# Side-chain substitutions in a nanobody designed against TBC1 domain family member 25

The target, TBC1 domain family member 25 from Passeriformes (possibly a single domain): MAAAAGGGVSPGGGAALEEESEVVRVRVKKSEGQQPPEFRSFAVDPQITSLDVLQHILARAFDLQGKKSFSLSFAARDGQGQDTFVPLLSDSDLVTAFTWARPILRLRLDVRNPPESE

The starting nanobody, numbered sequentially like the target: QVQLVESGGGLVQAGGSLRLSCAASGRTSSIFNMGWFRQAQGKEREFVATILIEIGRTYYTNSVKGRFTISRDDATNTVYLQMNSLKPEDTAIYYCAAQVNIELFGPSKADGYDYWGQGTQVTVSS

The predicted pose of the binder on its target:
Amino acid sequence: MAAAAGGGVSPGGGAALEEESEVVRVRVKKSEGQQPPEFRSFAVDPQITSLDVLQHILARAFDLQGKKSFSLSFAARDGQGQDTFVPLLSDSDLVTAFTWARPILRLRLDVRNPPESE
Amino acid sequence: QVQLVESGGGLVQAGGSLRLSCAASGRTSSIFNMGWFRQAQGKEREFVATILIEIGRTYYTNSVKGRFTISRDDATNTVYLQMNSLKPEDTAIYYCAAQVNIELFGPSKADGYDYWGQGTQVTVSS
Repeated sequence: MAAAAGGGVSPGGGAALEEESEVVRVRVKKSEGQQPPEFRSFAVDPQITSLDVLQHILARAFDLQGKKSFSLSFAARDGQGQDTFVPLLSDSDLVTAFTWARPILRLRLDVRNPPESE
Repeated sequence: QVQLVESGGGLVQAGGSLRLSCAASGRTSSIFNMGWFRQAQGKEREFVATILIEIGRTYYTNSVKGRFTISRDDATNTVYLQMNSLKPEDTAIYYCAAQVNIELFGPSKADGYDYWGQGTQVTVSS
């Protein structure tokens, strides 16, 4: 959920962003082994958010930079009304996710545990 | 914990150039992006340009594309705005801004930026 907070943000600026472009609220569930899940929420402008930018945001948010790999998937509703998670592997996958994510894009971030046991 | 100090503003004739600088200090490793907004008298603050620090990706508002260039000196934690072909419409106070916390990622949206400089005046005479 993004709002034009306290700044009185000017409409009509930027390429493709010149007026109040719609932001997408993103809710991410991080799963890592048997640890309790962690959740983060934030808003993005879908017109300028590529997969590499999104991955960078998430790595910072969950403190994964340079240490752990992870995969991303988004929730899509199956024909039985249940959520099915679809991998996010490309910018075109992300564009698809944004078109289905109204009002909220639900993501799952799965951390790949490094081999730490000896 | 981040401080931003702008410099380089001033008076210039239309068609001229200026380069603004924004020096960041404090916990600068936490900065996700740095950029520039401007506010003309009687108008709302508007987005000009921003750069994502680690990725190097840049974003510009339409009215400055091709005339303004944002860049960063990795060694000094300084972001520059090179402003060419200046027009009277570019007259404004220019503010440096930095985003550390990512509750909103939208380069044009001021409420996503956590730290702001005091501003530097740019005046373009016709």

All structures and outcomes here are computed predictions, and none has been confirmed by experiment.

## Glutamate in place of Ile31, tyrosine in place of Ser108

Predicted affinity falls steeply with this pair of substitutions, and no reliable binding pose emerges. In the parent, here the starting nanobody, Ile31 of CDR1 only grazes the target's Arg60, and Ser108 of CDR3 its Leu17. Such faint contacts do not explain the loss.

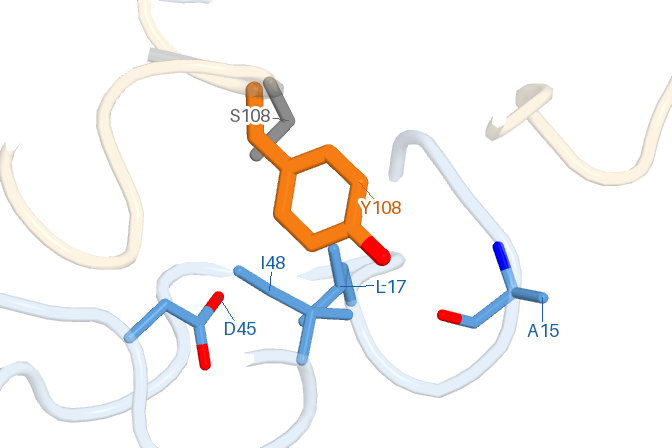
Tyrosine in place of Ser108, overlaid on the parent's pose near target Ala15, Leu17, Asp45 and Ile48, with the old side chain gray, the new one orange and target residues blue. Each close-up shows one of several predicted models, with close polar atoms joined by dashes; only those that persist from model to model count as bonds in the text.

## Aspartate in place of Phe32, glycine in place of Phe105

The design falls far below the parent in predicted affinity and has no dependable pose. Phe32 normally rests against the target's helical His56, Ile57 and Arg60. Phe105 covers target Ile48, Val53 and Ile57, while its backbone hydrogen-bonds to those of Ala43 and Asp45. Removing both rings probably strips away much of the hydrophobic interface.

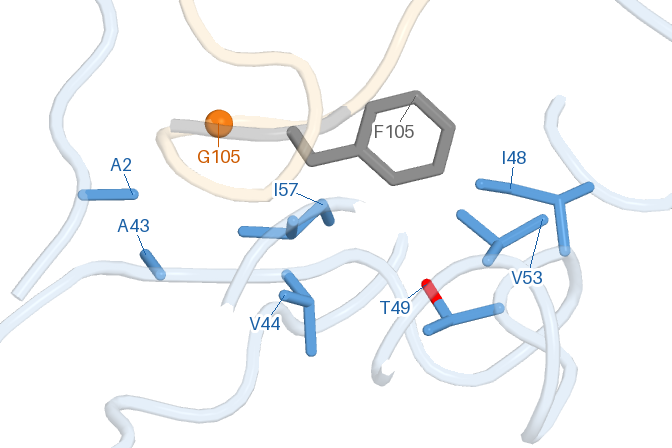
Glycine in place of Phe105, overlaid on the parent's pose near target Ile48, Val53 and Ile57.

## Leucine in place of Val100, methionine in place of Leu104, tyrosine in place of Ala110

These CDR3 substitutions bring a large fall in predicted affinity, leaving the pose uncertain. In the parent, Val100 makes a backbone hydrogen bond to target Arg60, Leu104 lies against target Ala43, and Ala110 has no consistent partner. Altered side chains might reshape the loop, but none can be singled out.

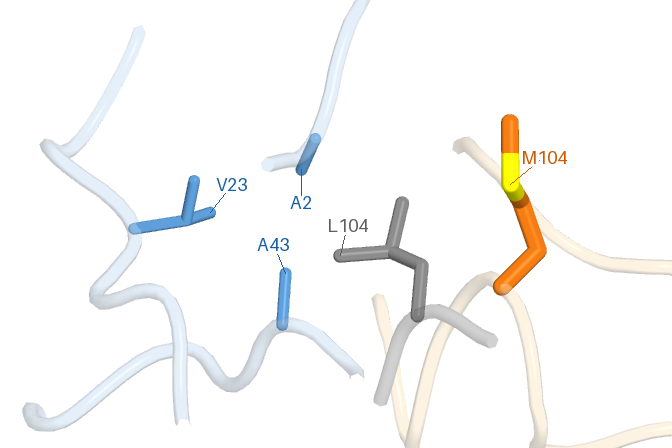
Methionine in place of Leu104, overlaid on the parent's pose near target Val23 and Ala43.

## Tryptophan in place of Phe32, valine in place of Phe105

Predicted affinity falls sharply, and the nanobody cannot be placed with confidence. Both replacements are hydrophobic, so shape may be the difficulty: tryptophan could crowd the target's helix, and valine could be too short to span its Ile48, Val53 and Ile57.

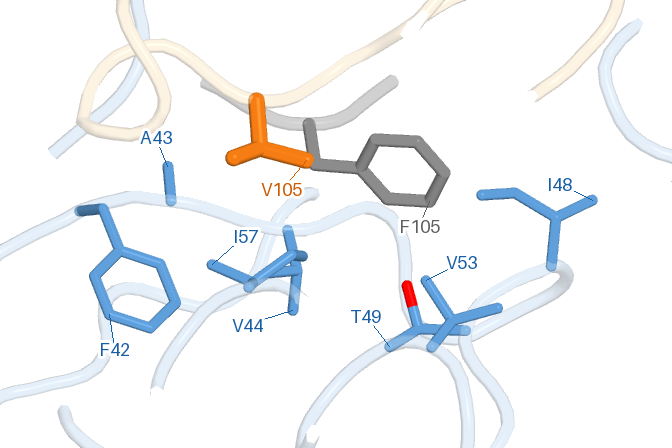
Valine in place of Phe105, overlaid on the parent's pose near target Ile48, Val53 and Ile57.

## Histidine in place of Tyr59

Predicted affinity holds about level, and the parent is retained. This CDR2 tyrosine leans on target Ile48 and hydrogen-bonds to its backbone. Histidine keeps only the packing, the pose moves, and the nanobody's Phe105 loses touch with Ile48. The hydrogen bond therefore seems dispensable.

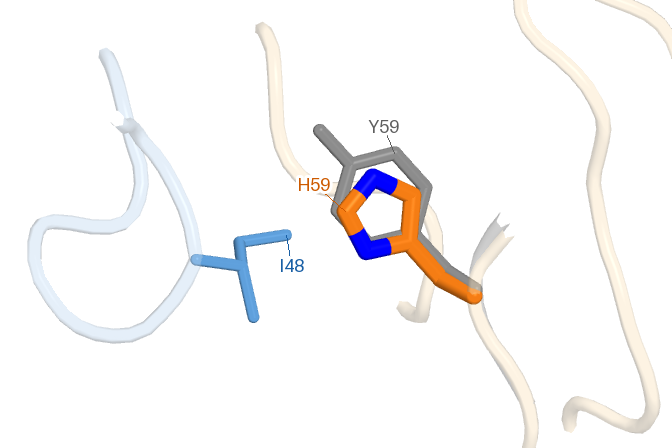
Histidine in place of Tyr59 beside target Ile48, with the parent overlaid on the new pose.

## Lysine in place of Ile31, histidine in place of Phe32

A large fall in predicted affinity follows, with no trustworthy pose. Histidine is smaller and more polar than the ring it replaces against the target's helix, and lysine brings positive charge near target Arg60. Either could contribute.

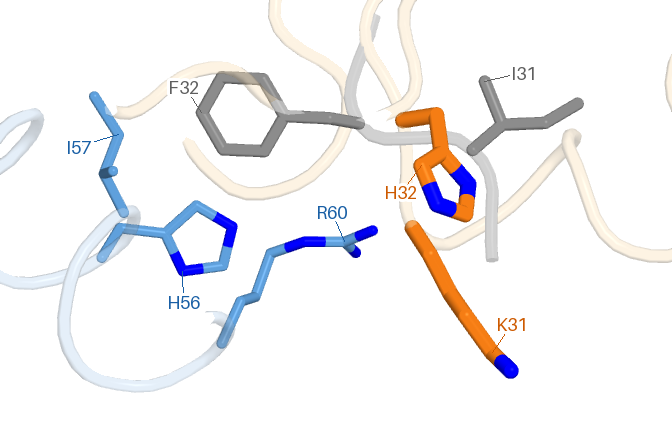
Lysine in place of Ile31 and histidine in place of Phe32, overlaid on the parent's pose near target His56, Ile57 and Arg60.

## Lysine in place of Ile31, threonine in place of Tyr59, glutamine in place of Gly106

Here predicted affinity falls heavily and the pose is unresolved. Threonine removes the ring that meets target Ile48, while glutamine adds bulk where Gly106 brushes target Asp45. Lys31 also appears in the preceding design, but is never tested alone.

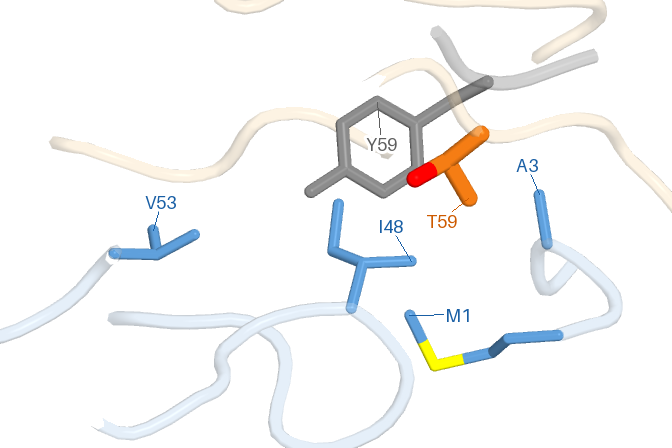
Threonine in place of Tyr59, with target Ile48 and Val53.

## Leucine in place of Ile55, arginine in place of Lys109

Predicted affinity rises, and this design becomes the parent. Leu55 in CDR2 preserves isoleucine's packing against target Val53 and His56. In CDR3, Arg109 settles against target Val23, which lysine only skimmed along with Ser21. Closer fit at either position could explain the gain.

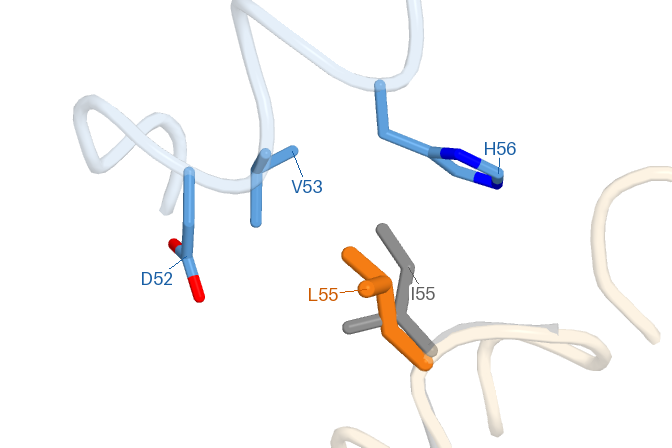
Leucine in place of Ile55 near target Asp52, Val53 and His56, with the parent overlaid on the new pose.

## Arginine in place of Glu103, alanine in place of Ser108

The pair raises predicted affinity and is carried forward. Arg103 keeps glutamate's main-chain hydrogen bond with target Ala43, while Ala108 gives up serine's faint contacts. The nanobody also loses the Tyr59 hydrogen bond and the packing of its Lys65 on target Ala16. Contacts do not account for the rise, though added positive charge may suit this acidic target.

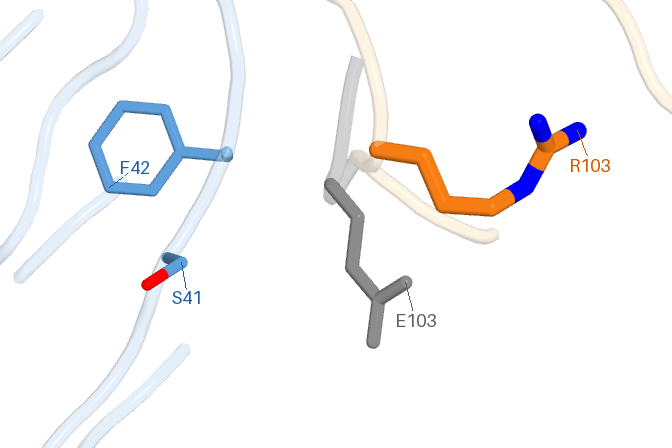
Arginine in place of Glu103, with target Ser41 and Phe42.

## Arginine in place of Gly106

This substitution alone makes predicted affinity rise, giving a new parent. Glycine lay only loosely against target Asp45 and Ile48. Arginine reaches a target loop, hydrogen-bonding to the side chain and backbone of Ser21 and resting on Val23. These contacts apparently outweigh the nanobody's Arg109 losing its hold on Val23.

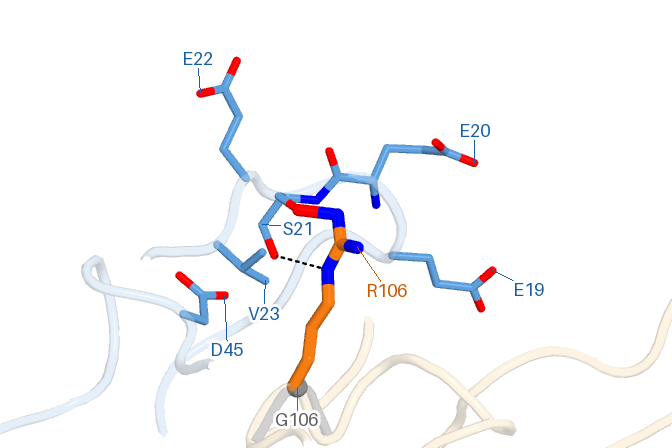
Arginine in place of Gly106 near target Ser21, Val23 and Asp45, with the parent overlaid on the new pose.

## Proline in place of Ser30, glycine in place of Arg57

Predicted affinity falls far below the parent's, and no credible pose remains. Glycine cannot reproduce the salt bridge from Arg57 in CDR2 to target Asp52. Proline may also distort CDR1, where the Ser30 backbone hydrogen-bonds to target Arg60.

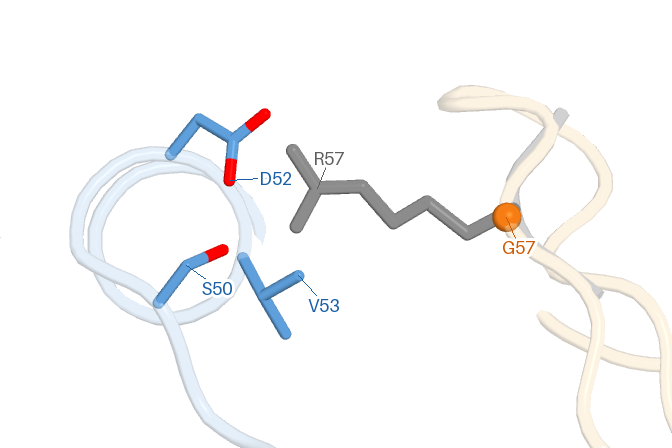
Glycine in place of Arg57, overlaid on the parent's pose near target Ser50, Asp52 and Val53.

## Glycine in place of Phe32, alanine in place of Thr58, leucine in place of Arg109

Predicted affinity falls, though a pose survives. Gly32 has only glancing contact with target His56 and Arg60, Ala58 loses threonine's hydrogen bonds to the backbone of target Gly14 and Ala15, and Leu109 has no lasting partner. A new hydrogen bond from the nanobody's Glu54 to target Gln65 seemingly cannot compensate.

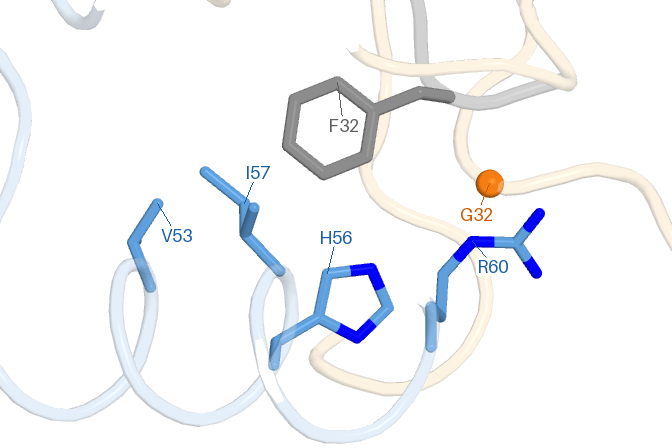
Glycine in place of Phe32, with target His56, Ile57 and Arg60.

## Isoleucine in place of Leu52

Predicted affinity is essentially unchanged, so the parent stays. Either isomer at this CDR2 position meets target Val53. The nanobody's Glu54 loses its hydrogen bond to target His56 at no evident cost.

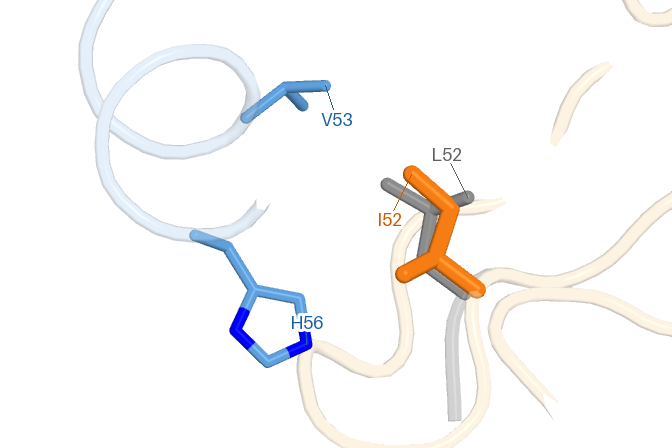
Isoleucine in place of Leu52, with target Val53 and His56.

## Lysine in place of Arg57, histidine in place of Arg106

The result is a steep fall in predicted affinity, without a convincing pose. Lysine keeps the charge facing target Asp52 but lacks arginine's forked hydrogen-bonding group. Histidine, shorter and mostly neutral, may not reach target Ser21 and Val23.

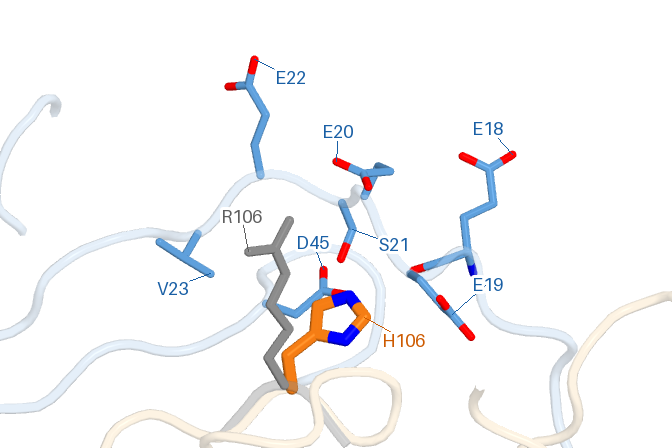
Histidine in place of Arg106, overlaid on the parent's pose near target Ser21, Val23 and Asp45.

## Glycine in place of Ile31, methionine in place of Arg57

Predicted affinity falls markedly, and the pose is undefined. Methionine is long but cannot form a salt bridge with target Asp52, while glycine may loosen CDR1. Three different replacements of Arg57 now accompany large losses, which suggests it matters, although each comes with another substitution.

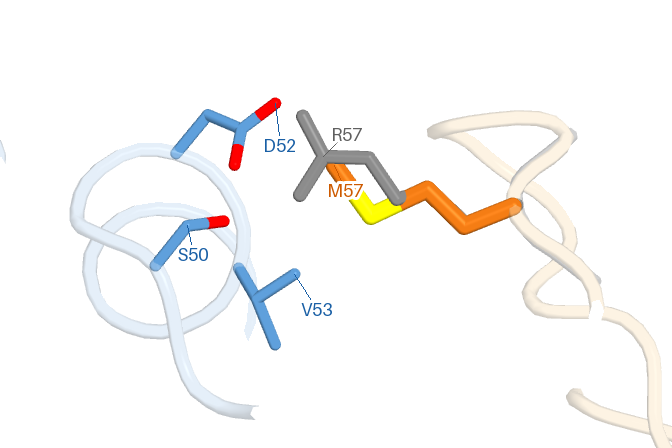
Methionine in place of Arg57, overlaid on the parent's pose near target Ser50, Asp52 and Val53.

## Isoleucine in place of Leu52, serine in place of Ala108, valine in place of Gly112

Together these raise predicted affinity, and the design becomes the parent. Ile52 still meets target Val53, the restored Ser108 drops alanine's packing on target Leu17 and Glu19, and Val112 makes no persistent contact. As the pose shifts, the nanobody's Glu54 loses its hydrogen bond to target His56, but Arg106 gains salt bridges to target Glu20 and Asp45. The benefit may thus be indirect, especially since Ile52 alone makes little difference.

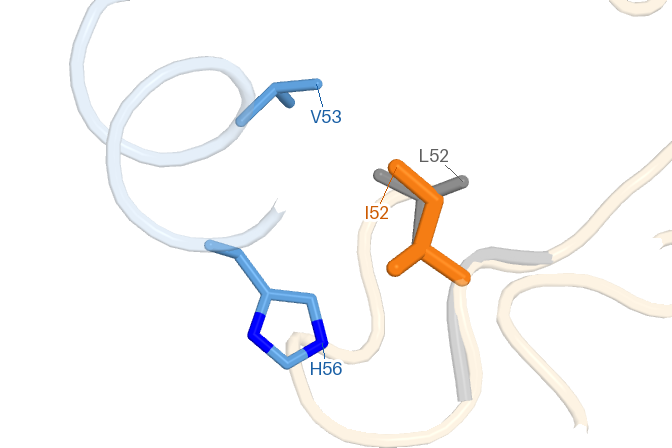
Isoleucine in place of Leu52 near target Val53 and His56, with the parent overlaid on the new pose.

## Leucine in place of Ile31, lysine in place of Arg109

Predicted affinity hardly moves, and the parent is kept. Leu31 gains a backbone hydrogen bond to target Arg60, and the nanobody's Phe105 now touches target Thr49, but Lys109 loses arginine's packing on target Glu20. These changes may cancel, or each may be minor.

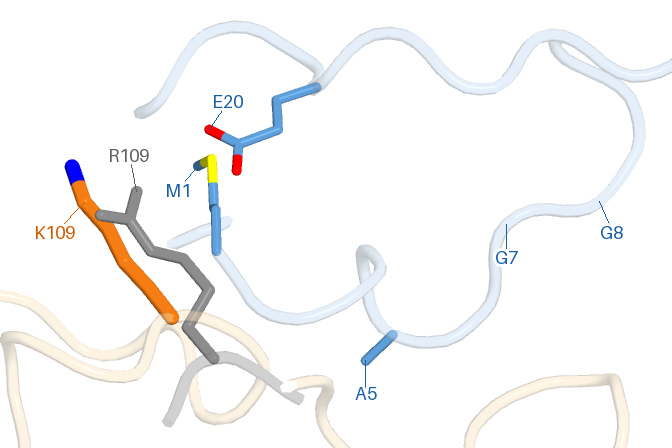
Lysine in place of Arg109, with target Gly7, Gly8 and Glu20.

## Phenylalanine in place of Glu54, aspartate in place of Arg103, tryptophan in place of Phe105

The design matches the parent's predicted affinity, or nearly so, and is not adopted. Despite a shifted pose, Phe54 still rests on target His56 and Asp103 retains the main-chain bond to target Ala43, which needs no particular charge. Trp105 preserves phenylalanine's backbone bonds and its packing on target Val44, Ile48, Val53 and Ile57.

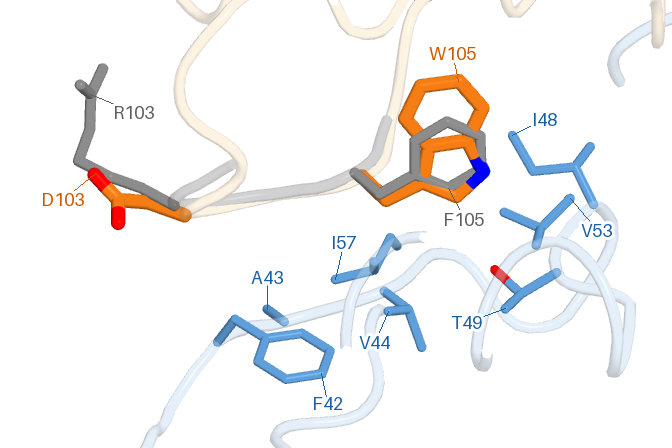
Tryptophan in place of Phe105 and aspartate in place of Arg103 near target Ala43, Ile48, Val53 and Ile57, with the parent overlaid on the new pose.

## The resulting design and the target's preferences

The best design carries Ile52, Leu55, Arg103, Arg106, Arg109 and Val112. Its interface is confidently modelled, and its predicted affinity is far above that of the starting nanobody.

Its sequence: QVQLVESGGGLVQAGGSLRLSCAASGRTSSIFNMGWFRQAQGKEREFVATIIIELGRTYYTNSVKGRFTISRDDATNTVYLQMNSLKPEDTAIYYCAAQVNIRLFRPSRADVYDYWGQGTQVTVSS

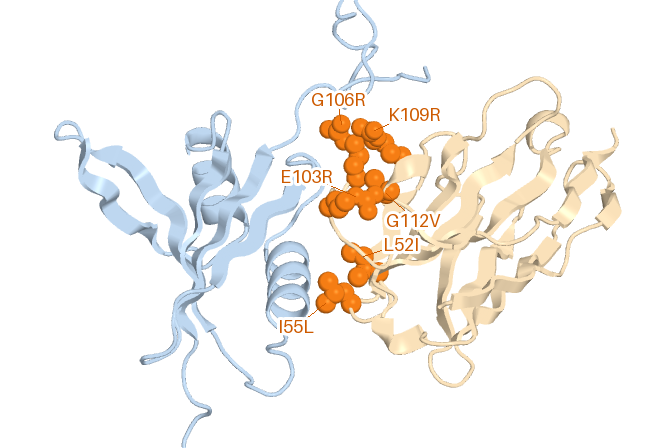
The whole final complex, with the target pale blue, the nanobody pale orange and side chains that differ from the start as orange spheres.

The predictions favor a nanobody that covers the target's hydrophobic patch at Val44, Ile48, Val53 and Ile57 with a large aromatic residue at position 105, while the backbone of positions 103 and 105 pairs with target Ala43 and Asp45. Along the target's helix, they favor phenylalanine at nanobody position 32 and branched aliphatic side chains at 52 and 55. Tyrosine or histidine serves at position 59, against target Ile48.

Arginines are favored opposite the target's acidic groups: nanobody Arg57 at Asp52, and Arg106 at Glu20 and Asp45. Arg106 is the only gain isolated by a single substitution, whereas positions 54 and 103 appear tolerant. On the evidence of combined substitutions, the predictions argue against replacing Phe32 or either of these arginines, shrinking position 105, or placing charge or glycine at position 31.